The target is the ribonuclease P protein component of a Bacteroidales bacterium, or possibly one domain of it: MYKFPKSERLCSKIEIAKLFSSKDGFLNYPLSVKFHVNESQSPKVKLVIVSPKKYQRLSISRNRIKRLIREAYRLNSQEIKDFSSGNKINIYFAFSFVSQQMVEFDKINIVVSKSLTRIINELKQRIENNNQIDK

The starting design is a 64-residue minibinder: ESKSEEMAELRELMRIILKNIAELKRRLAEADDEDAEELKFLIMMNEAFFDELYDEYKSLEDDD

Predicted starting complex, target first:
Amino acid sequence: MYKFPKSERLCSKIEIAKLFSSKDGFLNYPLSVKFHVNESQSPKVKLVIVSPKKYQRLSISRNRIKRLIREAYRLNSQEIKDFSSGNKINIYFAFSFVSQQMVEFDKINIVVSKSLTRIINELKQRIENNNQIDK
Amino acid sequence: ESKSEEMAELRELMRIILKNIAELKRRLAEADDEDAEELKFLIMMNEAFFDELYDEYKSLEDDD
Repeated sequence: MYKFPKSERLCSKIEIAKLFSSKDGFLNYPLSVKFHVNESQSPKVKLVIVSPKKYQRLSISRNRIKRLIREAYRLNSQEIKDFSSGNKINIYFAFSFVSQQMVEFDKINIVVSKSLTRIINELKQRIENNNQIDK
Repeated sequence: ESKSEEMAELRELMRIILKNIAELKRRLAEADDEDAEELKFLIMMNEAFFDELYDEYKSLEDDD
């Protein structure tokens, strides 16, 4: 993938790893959501999608659900990207599929849309309360 | 980008994820019931992400 220089890809991977120790998150079944933010003069939004083998054993099923989540993100991502740019914060988040049952795109699309809105609202509340955004 | 550099980046990220798991397990040992469930879930997520990194690393290694 050519979206970032090599050094930025490594820095992004380190920040993505911080998602998985973050206390910021919520469940919007069938997605578990974690997010991590820090300040940036060149803000970006980065999604990581995880499909644990515990919930979907077959790799074909895991790949399908990841594809559905990526498409739903693509369709719903403008508001969170605008929020990131307007507030000069990097937003890293993970969607984890935590259902033993496969779901249709329409359900994933609604859940992704609501999850992105909830991230934005939690960050807005944090900013209004003068809470620290990590650097 | 060379395969060797990509494999080195994957090894470093895997090391970071293992560190996360170790720290989360230490926190879990001291956690109350509410925090414990969240920590267990975070550990599972780190393990799932590690599995994806490991599969990618092995894929690059097998091309040798």

The site pairs a hydrophobic patch, around target Ile16, Ala17 and Phe20, with lysines such as Lys13, Lys34, Lys54 and Lys66. The binder lays two helices across it. All structures and binding effects described here come from computation rather than experiment.

Each round edits the running best binder, which at first is the starting design.

## Round 1: E38R and F41M

Problem: On binder helix 2, Glu38 forms a salt bridge with target Lys34, and Phe41 rests against target Ser32 and Val98. What do E38R and F41M do together?

Solution: The variant ranks about the same and is set aside. Arg38 finds no stable partner, Met41 only grazes target Tyr55, and binder Met45 leaves target Ser96. The original contacts may contribute little.

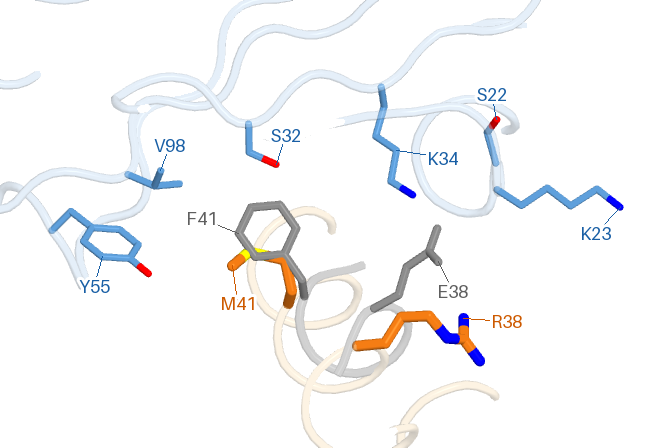
E38R and F41M, with old side chains in gray, new ones in orange, and target residues including Lys34, Tyr55 and Val98 in blue. The close-ups each come from a single predicted structure, whose polar contacts are dashed; the text counts only contacts that most of the models share.

## Round 2: E9Y

Problem: Glu9, on binder helix 1, just brushes target Lys6 and Lys13. How does E9Y fare?

Solution: Predicted affinity holds steady, so the starting design stays. Tyr9 leans on target Lys13, while binder Met45 loses target Ser96. The gain and loss may offset each other.

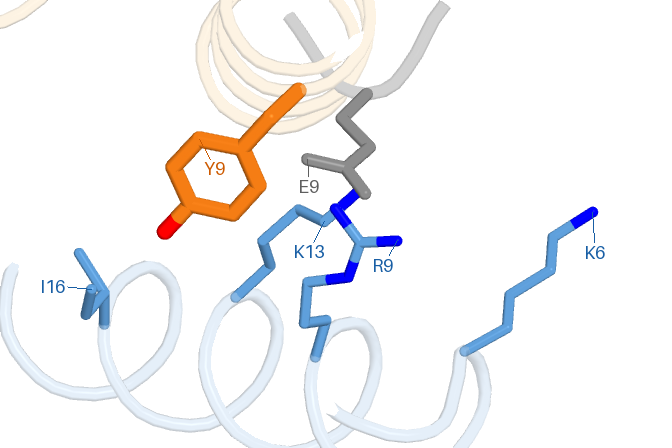
E9Y beside target Lys6, Arg9, Lys13 and Ile16.

## Round 3: F49Y

Problem: Phe49, on binder helix 2, sits against target Ile16 and Phe20. Does adding a hydroxyl through F49Y matter?

Solution: The two designs are about level by the score, and Phe49 remains. Tyrosine keeps both contacts and reaches target Val48, suggesting that the shared ring does most of the work.

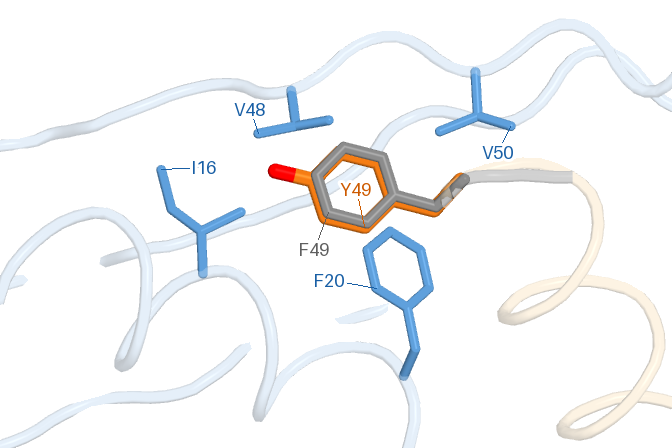
F49Y with target Ile16, Phe20, Val48 and Val50.

## Round 4: F41M and M44E

Problem: On binder helix 2, Phe41 touches target Ser32 and Val98, while Met44 lies against target Lys54 and Tyr55. What follows from F41M with M44E?

Solution: Predicted affinity increases, and both edits enter the running best. Glu44 forms a salt bridge with target Lys54 and a hydrogen bond with Tyr55. Met41 meets target Leu27, and binder Ala48 gains target Val50. Pairing an acid with a lysine is a plausible reason, though neither edit is tested alone.

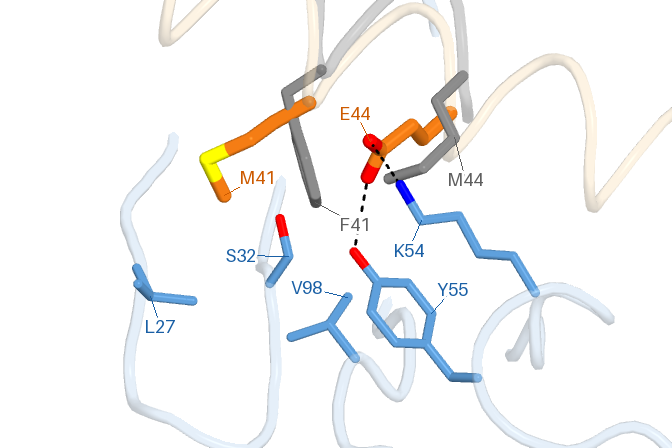
F41M and M44E among target Leu27, Ser32, Lys54, Tyr55 and Val98.

## Round 5: N46F and E52I

Problem: On binder helix 2, Asn46 touches target Phe20 and hydrogen-bonds to its backbone, while Glu52 pairs with target Lys66. What happens when N46F and E52I make both positions hydrophobic?

Solution: The variant ranks far worse and is dropped. It cannot be placed reliably on the target, so its contacts are unknown. Neither new side chain can make the old polar bonds, and either loss could be responsible.

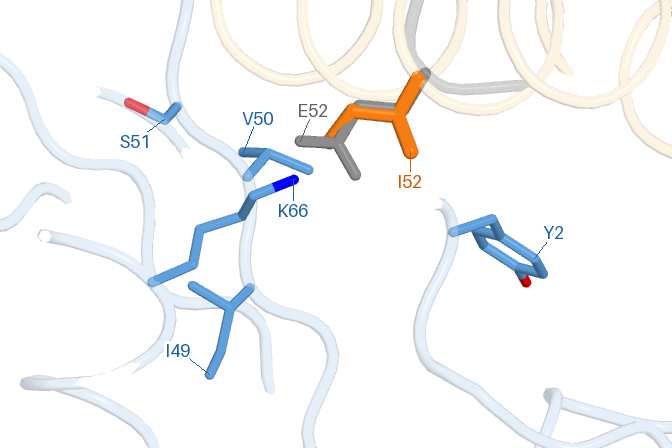
E52I near target Ile49, Val50, Ser51 and Lys66, with the variant laid onto the earlier design's pose.

## Round 6: E5D

Problem: Glu5, early in binder helix 1, has no consistent target partner. What does the shorter acid of E5D change?

Solution: The ranking hardly moves, and Glu5 stays. Aspartate also lacks a steady partner, so keeping the charge probably leaves the interface much as it was.

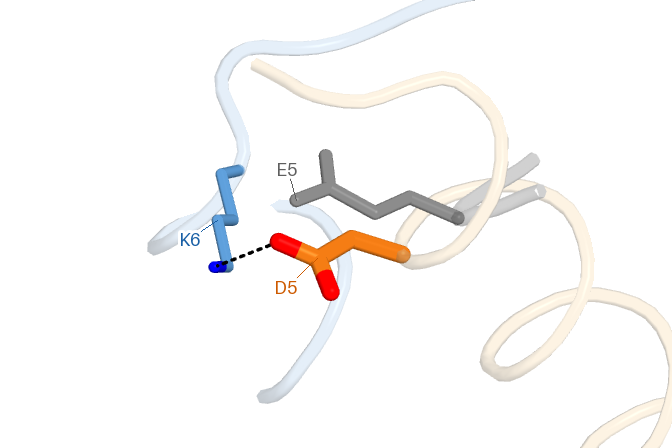
E5D near target Lys6.

## Round 7: L13A

Problem: Leu13, on binder helix 1, nestles against target Ile16. What comes of trimming it with L13A?

Solution: Predicted affinity is roughly unchanged, and the edit is not kept. The binder shifts, bringing Ala13 against target Lys13 and Ile14. New packing elsewhere may compensate for the hydrogen bonds that binder Glu44 and Asn46 lose.

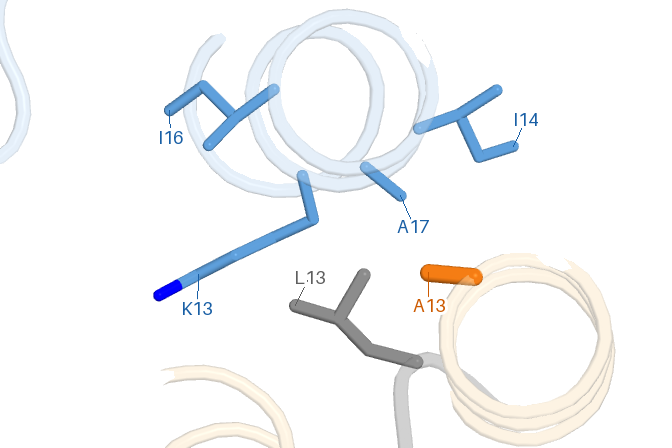
L13A with target Lys13, Ile14, Ile16 and Ala17.

## Round 8: N20L

Problem: Asn20, on binder helix 1, hydrogen-bonds to the backbone of target Ala17. How does the similarly sized but nonpolar N20L compare?

Solution: It is far inferior by the score and is discarded. No dependable bound arrangement emerges. Leucine's side chain cannot form hydrogen bonds, which suggests that the asparagine helps hold the binder in position.

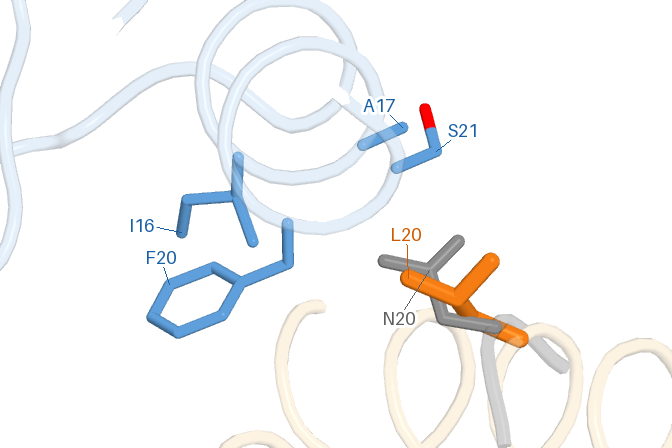
N20L near target Ile16, Ala17, Phe20 and Ser21.

## Round 9: E52Q

Problem: Binder Glu52 makes a salt bridge with target Lys66. What is the effect of swapping acid for amide with E52Q?

Solution: This design ranks better and becomes the running best. Gln52 hydrogen-bonds to the backbone of target Ile49 and Ser51 and lies against Val50 and Lys66. An amide can both donate and accept hydrogen bonds, which likely suits this exposed backbone better than an acid does.

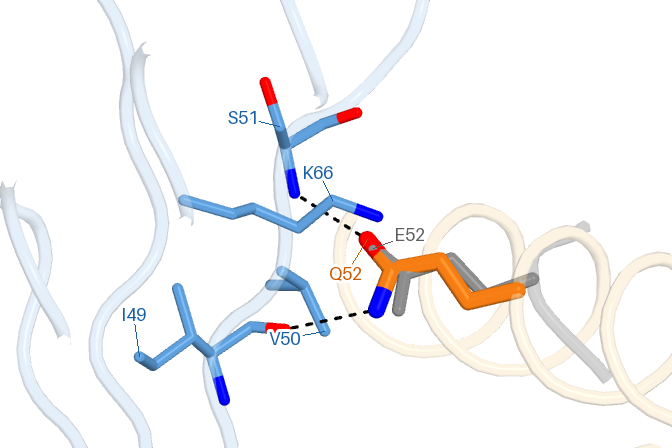
E52Q alongside target Ile49, Val50, Ser51 and Lys66.

## Round 10: E9Y and D32G

Problem: Binder Glu9 now forms a salt bridge with target Arg9 and touches Lys13, while Asp32, in the binder's loop, has no lasting target contact. How do E9Y and D32G perform?

Solution: The pair is superior by the score and is carried forward. Tyr9 lies against target Arg9 and Lys13 and hydrogen-bonds to Ser12, while Gly32 stays unengaged. Binder Glu1, Glu5 and Glu6 gain salt bridges to target Arg9, Lys6 and Lys3, respectively.

The start of helix 1 may now be better seated. Since E9Y alone was neutral in round 2, the gain could depend on the flexible glycine or on edits adopted in between.

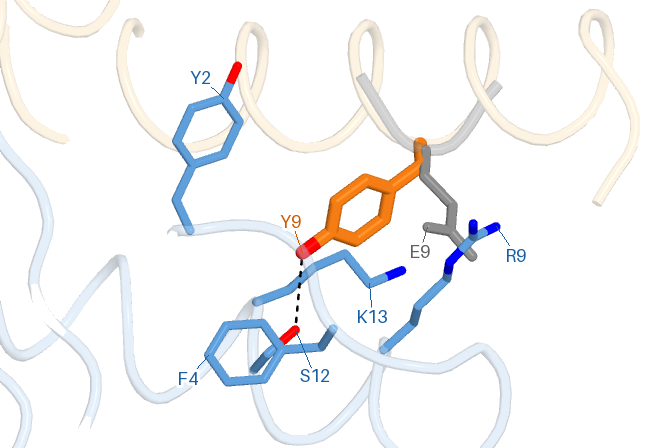
E9Y with target Tyr2, Phe4, Arg9, Ser12 and Lys13.

## Round 11: E5Y and I17G

Problem: On binder helix 1, Glu5 pairs with target Lys6, and Ile17 presses on target Phe20. Where do E5Y and I17G lead?

Solution: Predicted affinity decreases sharply, so neither is kept. Both positions lose their target contacts, and the salt bridges from binder Glu1 and Glu6 disappear. Lost charge, lost packing and a helix loosened by glycine could all contribute.

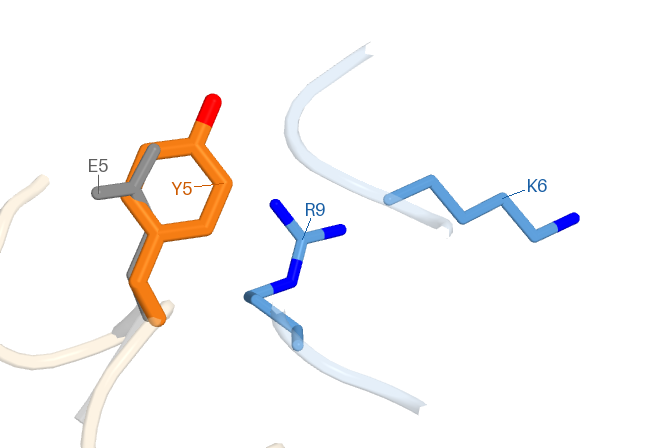
E5Y beside target Lys6 and Arg9.

## Round 12: A48W and D51W

Problem: On binder helix 2, Ala48 touches target Val50 and Pro52, and Asp51 touches target Lys53. What do two tryptophans, A48W and D51W, bring?

Solution: The result ranks far worse, leaving the running best in place. The binder moves, with Trp48 against target Ser32 and Trp51 lacking a stable partner. Helix 1 loses contacts with target Lys6 and Lys13. The added bulk probably does not fit the earlier arrangement.

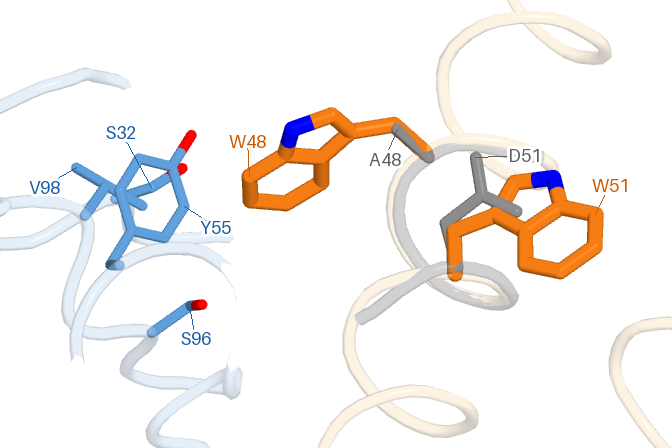
A48W and D51W near target Ser32, Tyr55, Ser96 and Val98, with the old binder laid onto the new pose.

## Round 13: A48G

Problem: Binder Ala48 rests on target Val50 and Pro52. What happens when A48G removes its methyl group?

Solution: Predicted affinity increases, and Gly48 joins the running best. It only skims those two residues, while binder Leu42 and Gln52 lose packing against target Phe20 and Val50, respectively. The contacts do not explain the gain, although tight space here would fit both this result and round 12.

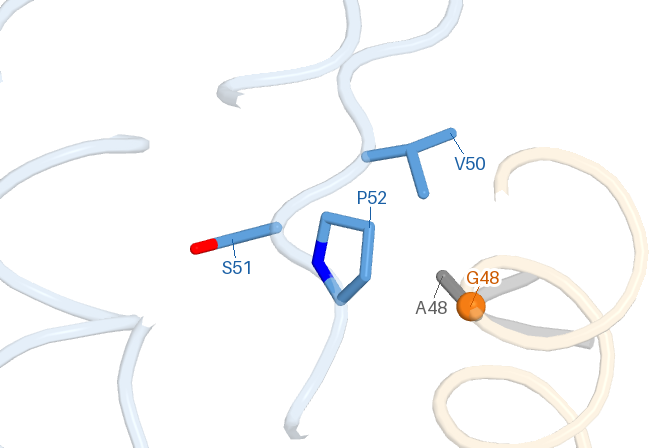
A48G facing target Val50, Ser51 and Pro52.

## Round 14: F49W

Problem: Binder Phe49 now sits among target Phe20, Val48 and Val50. How does the larger ring of F49W do?

Solution: By the score it is far inferior, and Phe49 stays. Trp49 keeps target Phe20 and Val50 but loses Val48. The binder shifts, and its Glu5 and Tyr9 lose contacts. With tyrosine tolerated earlier, the patch seems sized for a single ring.

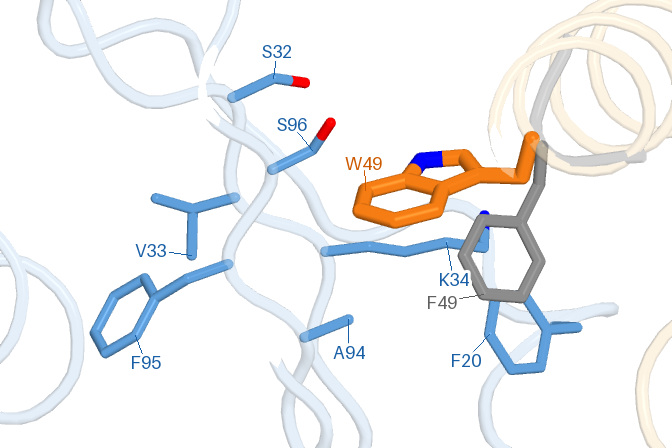
F49W near target Phe20, Ser32, Lys34 and Ser96, with the old binder laid onto the new pose.

## Round 15: Y9L and N46Q

Problem: Binder Tyr9 engages target Arg9, Ser12 and Lys13, and binder Asn46 bonds to the backbone of target Phe20. What results from Y9L with N46Q?

Solution: A large decrease in predicted affinity rules the pair out. Leu9 merely brushes target Cys11, and Gln46 touches target Phe20 without the hydrogen bond. Binder Asn20 also loses its backbone bond, and Glu5 its salt bridge. These missing polar links are a likely cause, but the edits' effects cannot be separated.

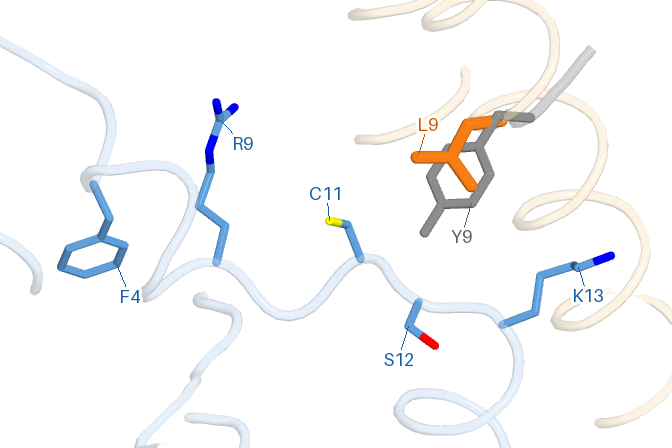
Y9L with target Arg9, Cys11, Ser12 and Lys13.

## Round 16: E56D

Problem: Glu56, late in binder helix 2, touches target Met1. Does shortening it with E56D make a difference?

Solution: The designs rank about equally, so Glu56 remains. Asp56 has no steady target contact, suggesting that this peripheral interaction is worth little.

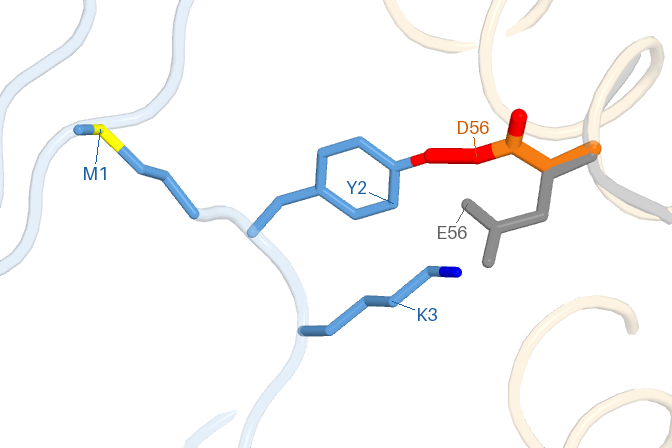
E56D near target Met1, Tyr2 and Lys3.

## Round 17: E12D and F49Y

Problem: Glu12, on binder helix 1, lies along target Lys13, and binder Phe49 meets target Phe20, Val48 and Val50. What do E12D and F49Y change?

Solution: Predicted affinity stays about level, and neither is adopted. Asp12 adds a salt bridge to target Lys13, and Tyr49 preserves the ring's contacts. Binder Glu5 loses its salt bridge and Tyr9 its hydrogen bond, perhaps cancelling any benefit.

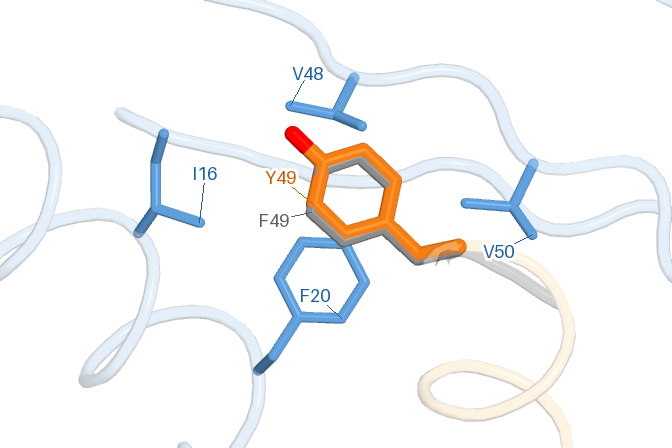
F49Y among target Ile16, Phe20, Val48 and Val50.

## Round 18: E23A

Problem: Glu23, on binder helix 1, makes no sustained target contact. How does E23A rank?

Solution: It ranks about the same and is not retained. Ala23 is likewise unengaged, although binder Leu42 regains target Phe20. The position probably lies too far from the interface to matter much.

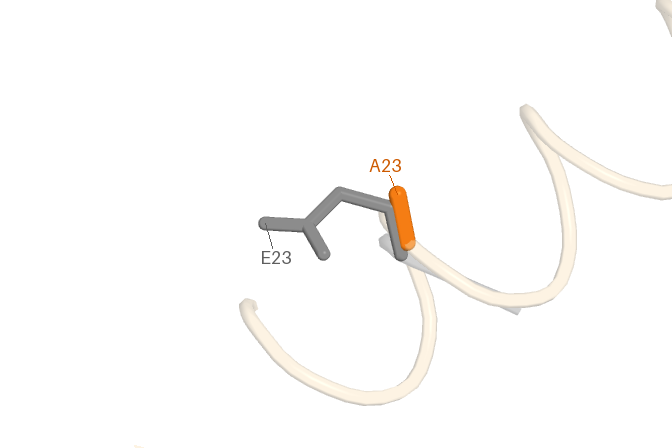
E23A, with no target residue close enough to be drawn.

## Round 19: I17M and E38Y

Problem: Binder Ile17 contacts target Phe20, while binder Glu38 now has no regular partner. What is the effect of I17M with E38Y?

Solution: The variant is inferior by the score and is left behind. Met17 still touches target Phe20, and Tyr38 adds a hydrogen bond to the backbone of target Ser22. These contacts do not account for the decline.

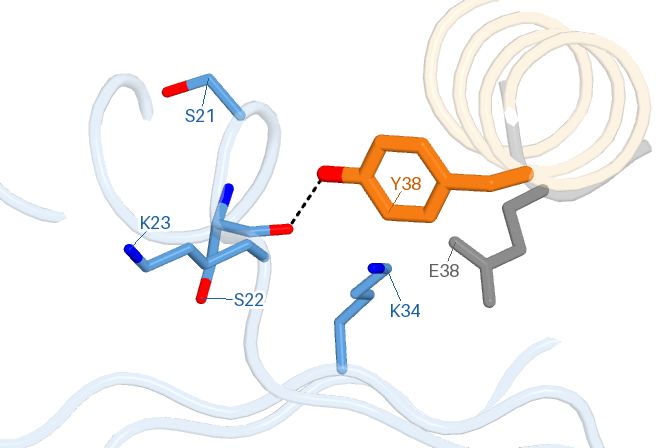
E38Y beside target Ser21, Ser22, Lys23 and Lys34.

## The resulting design

The overall best comes from round 13 and carries E9Y, D32G, F41M, M44E, A48G and E52Q. It ranks far better than the start, and its interface is predicted with confidence.

Its sequence is: ESKSEEMAYLRELMRIILKNIAELKRRLAEAGDEDAEELKMLIEMNEGFFDQLYDEYKSLEDDD

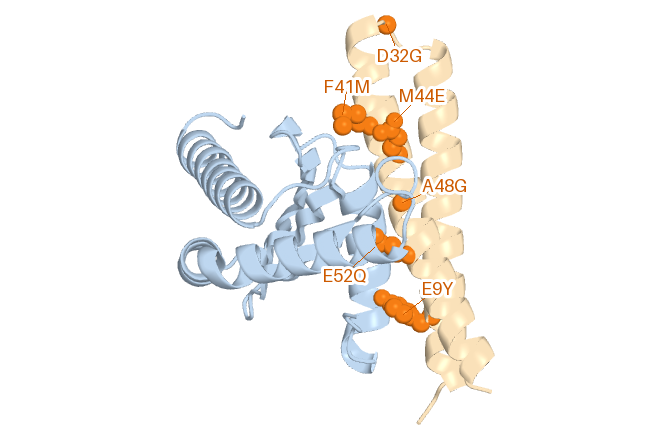
The whole final complex, with the target in pale blue, the binder in pale orange, and side chains that differ from the start as orange spheres.

## What this target wants

The predictions favor a hydrophobic center of moderate bulk. Binder Ile17, Met45 and Phe49 gather around target Phe20, with binder Leu13, Ile16, Met41 and Leu42 extending the packing. Position 49 accepts phenylalanine or tyrosine, and glycine does best of the residues tried at 48.

Around that center, they favor amides that bond to the target's backbone: binder Asn20 to target Ala17, Asn46 to target Phe20, and Gln52 to target Ile49 and Ser51. Single edits support positions 20 and 52, while the evidence for 46 comes from paired edits.

At the rim, the favored design sets binder Glu5, Glu44 and Asp55 against target Lys6, Lys54 and Lys53, respectively, and binder Tyr9 against target Arg9, Ser12 and Lys13. A nearby lysine does not always call for an acid, as binder Gln52 shows.

The predictions argue against tryptophan at binder position 49, paired tryptophans at 48 and 51, and hydrophobic replacements for the backbone-binding amides. They also suggest caution with binder Ile17, since both variants that changed it ranked worse, though each carried a second edit.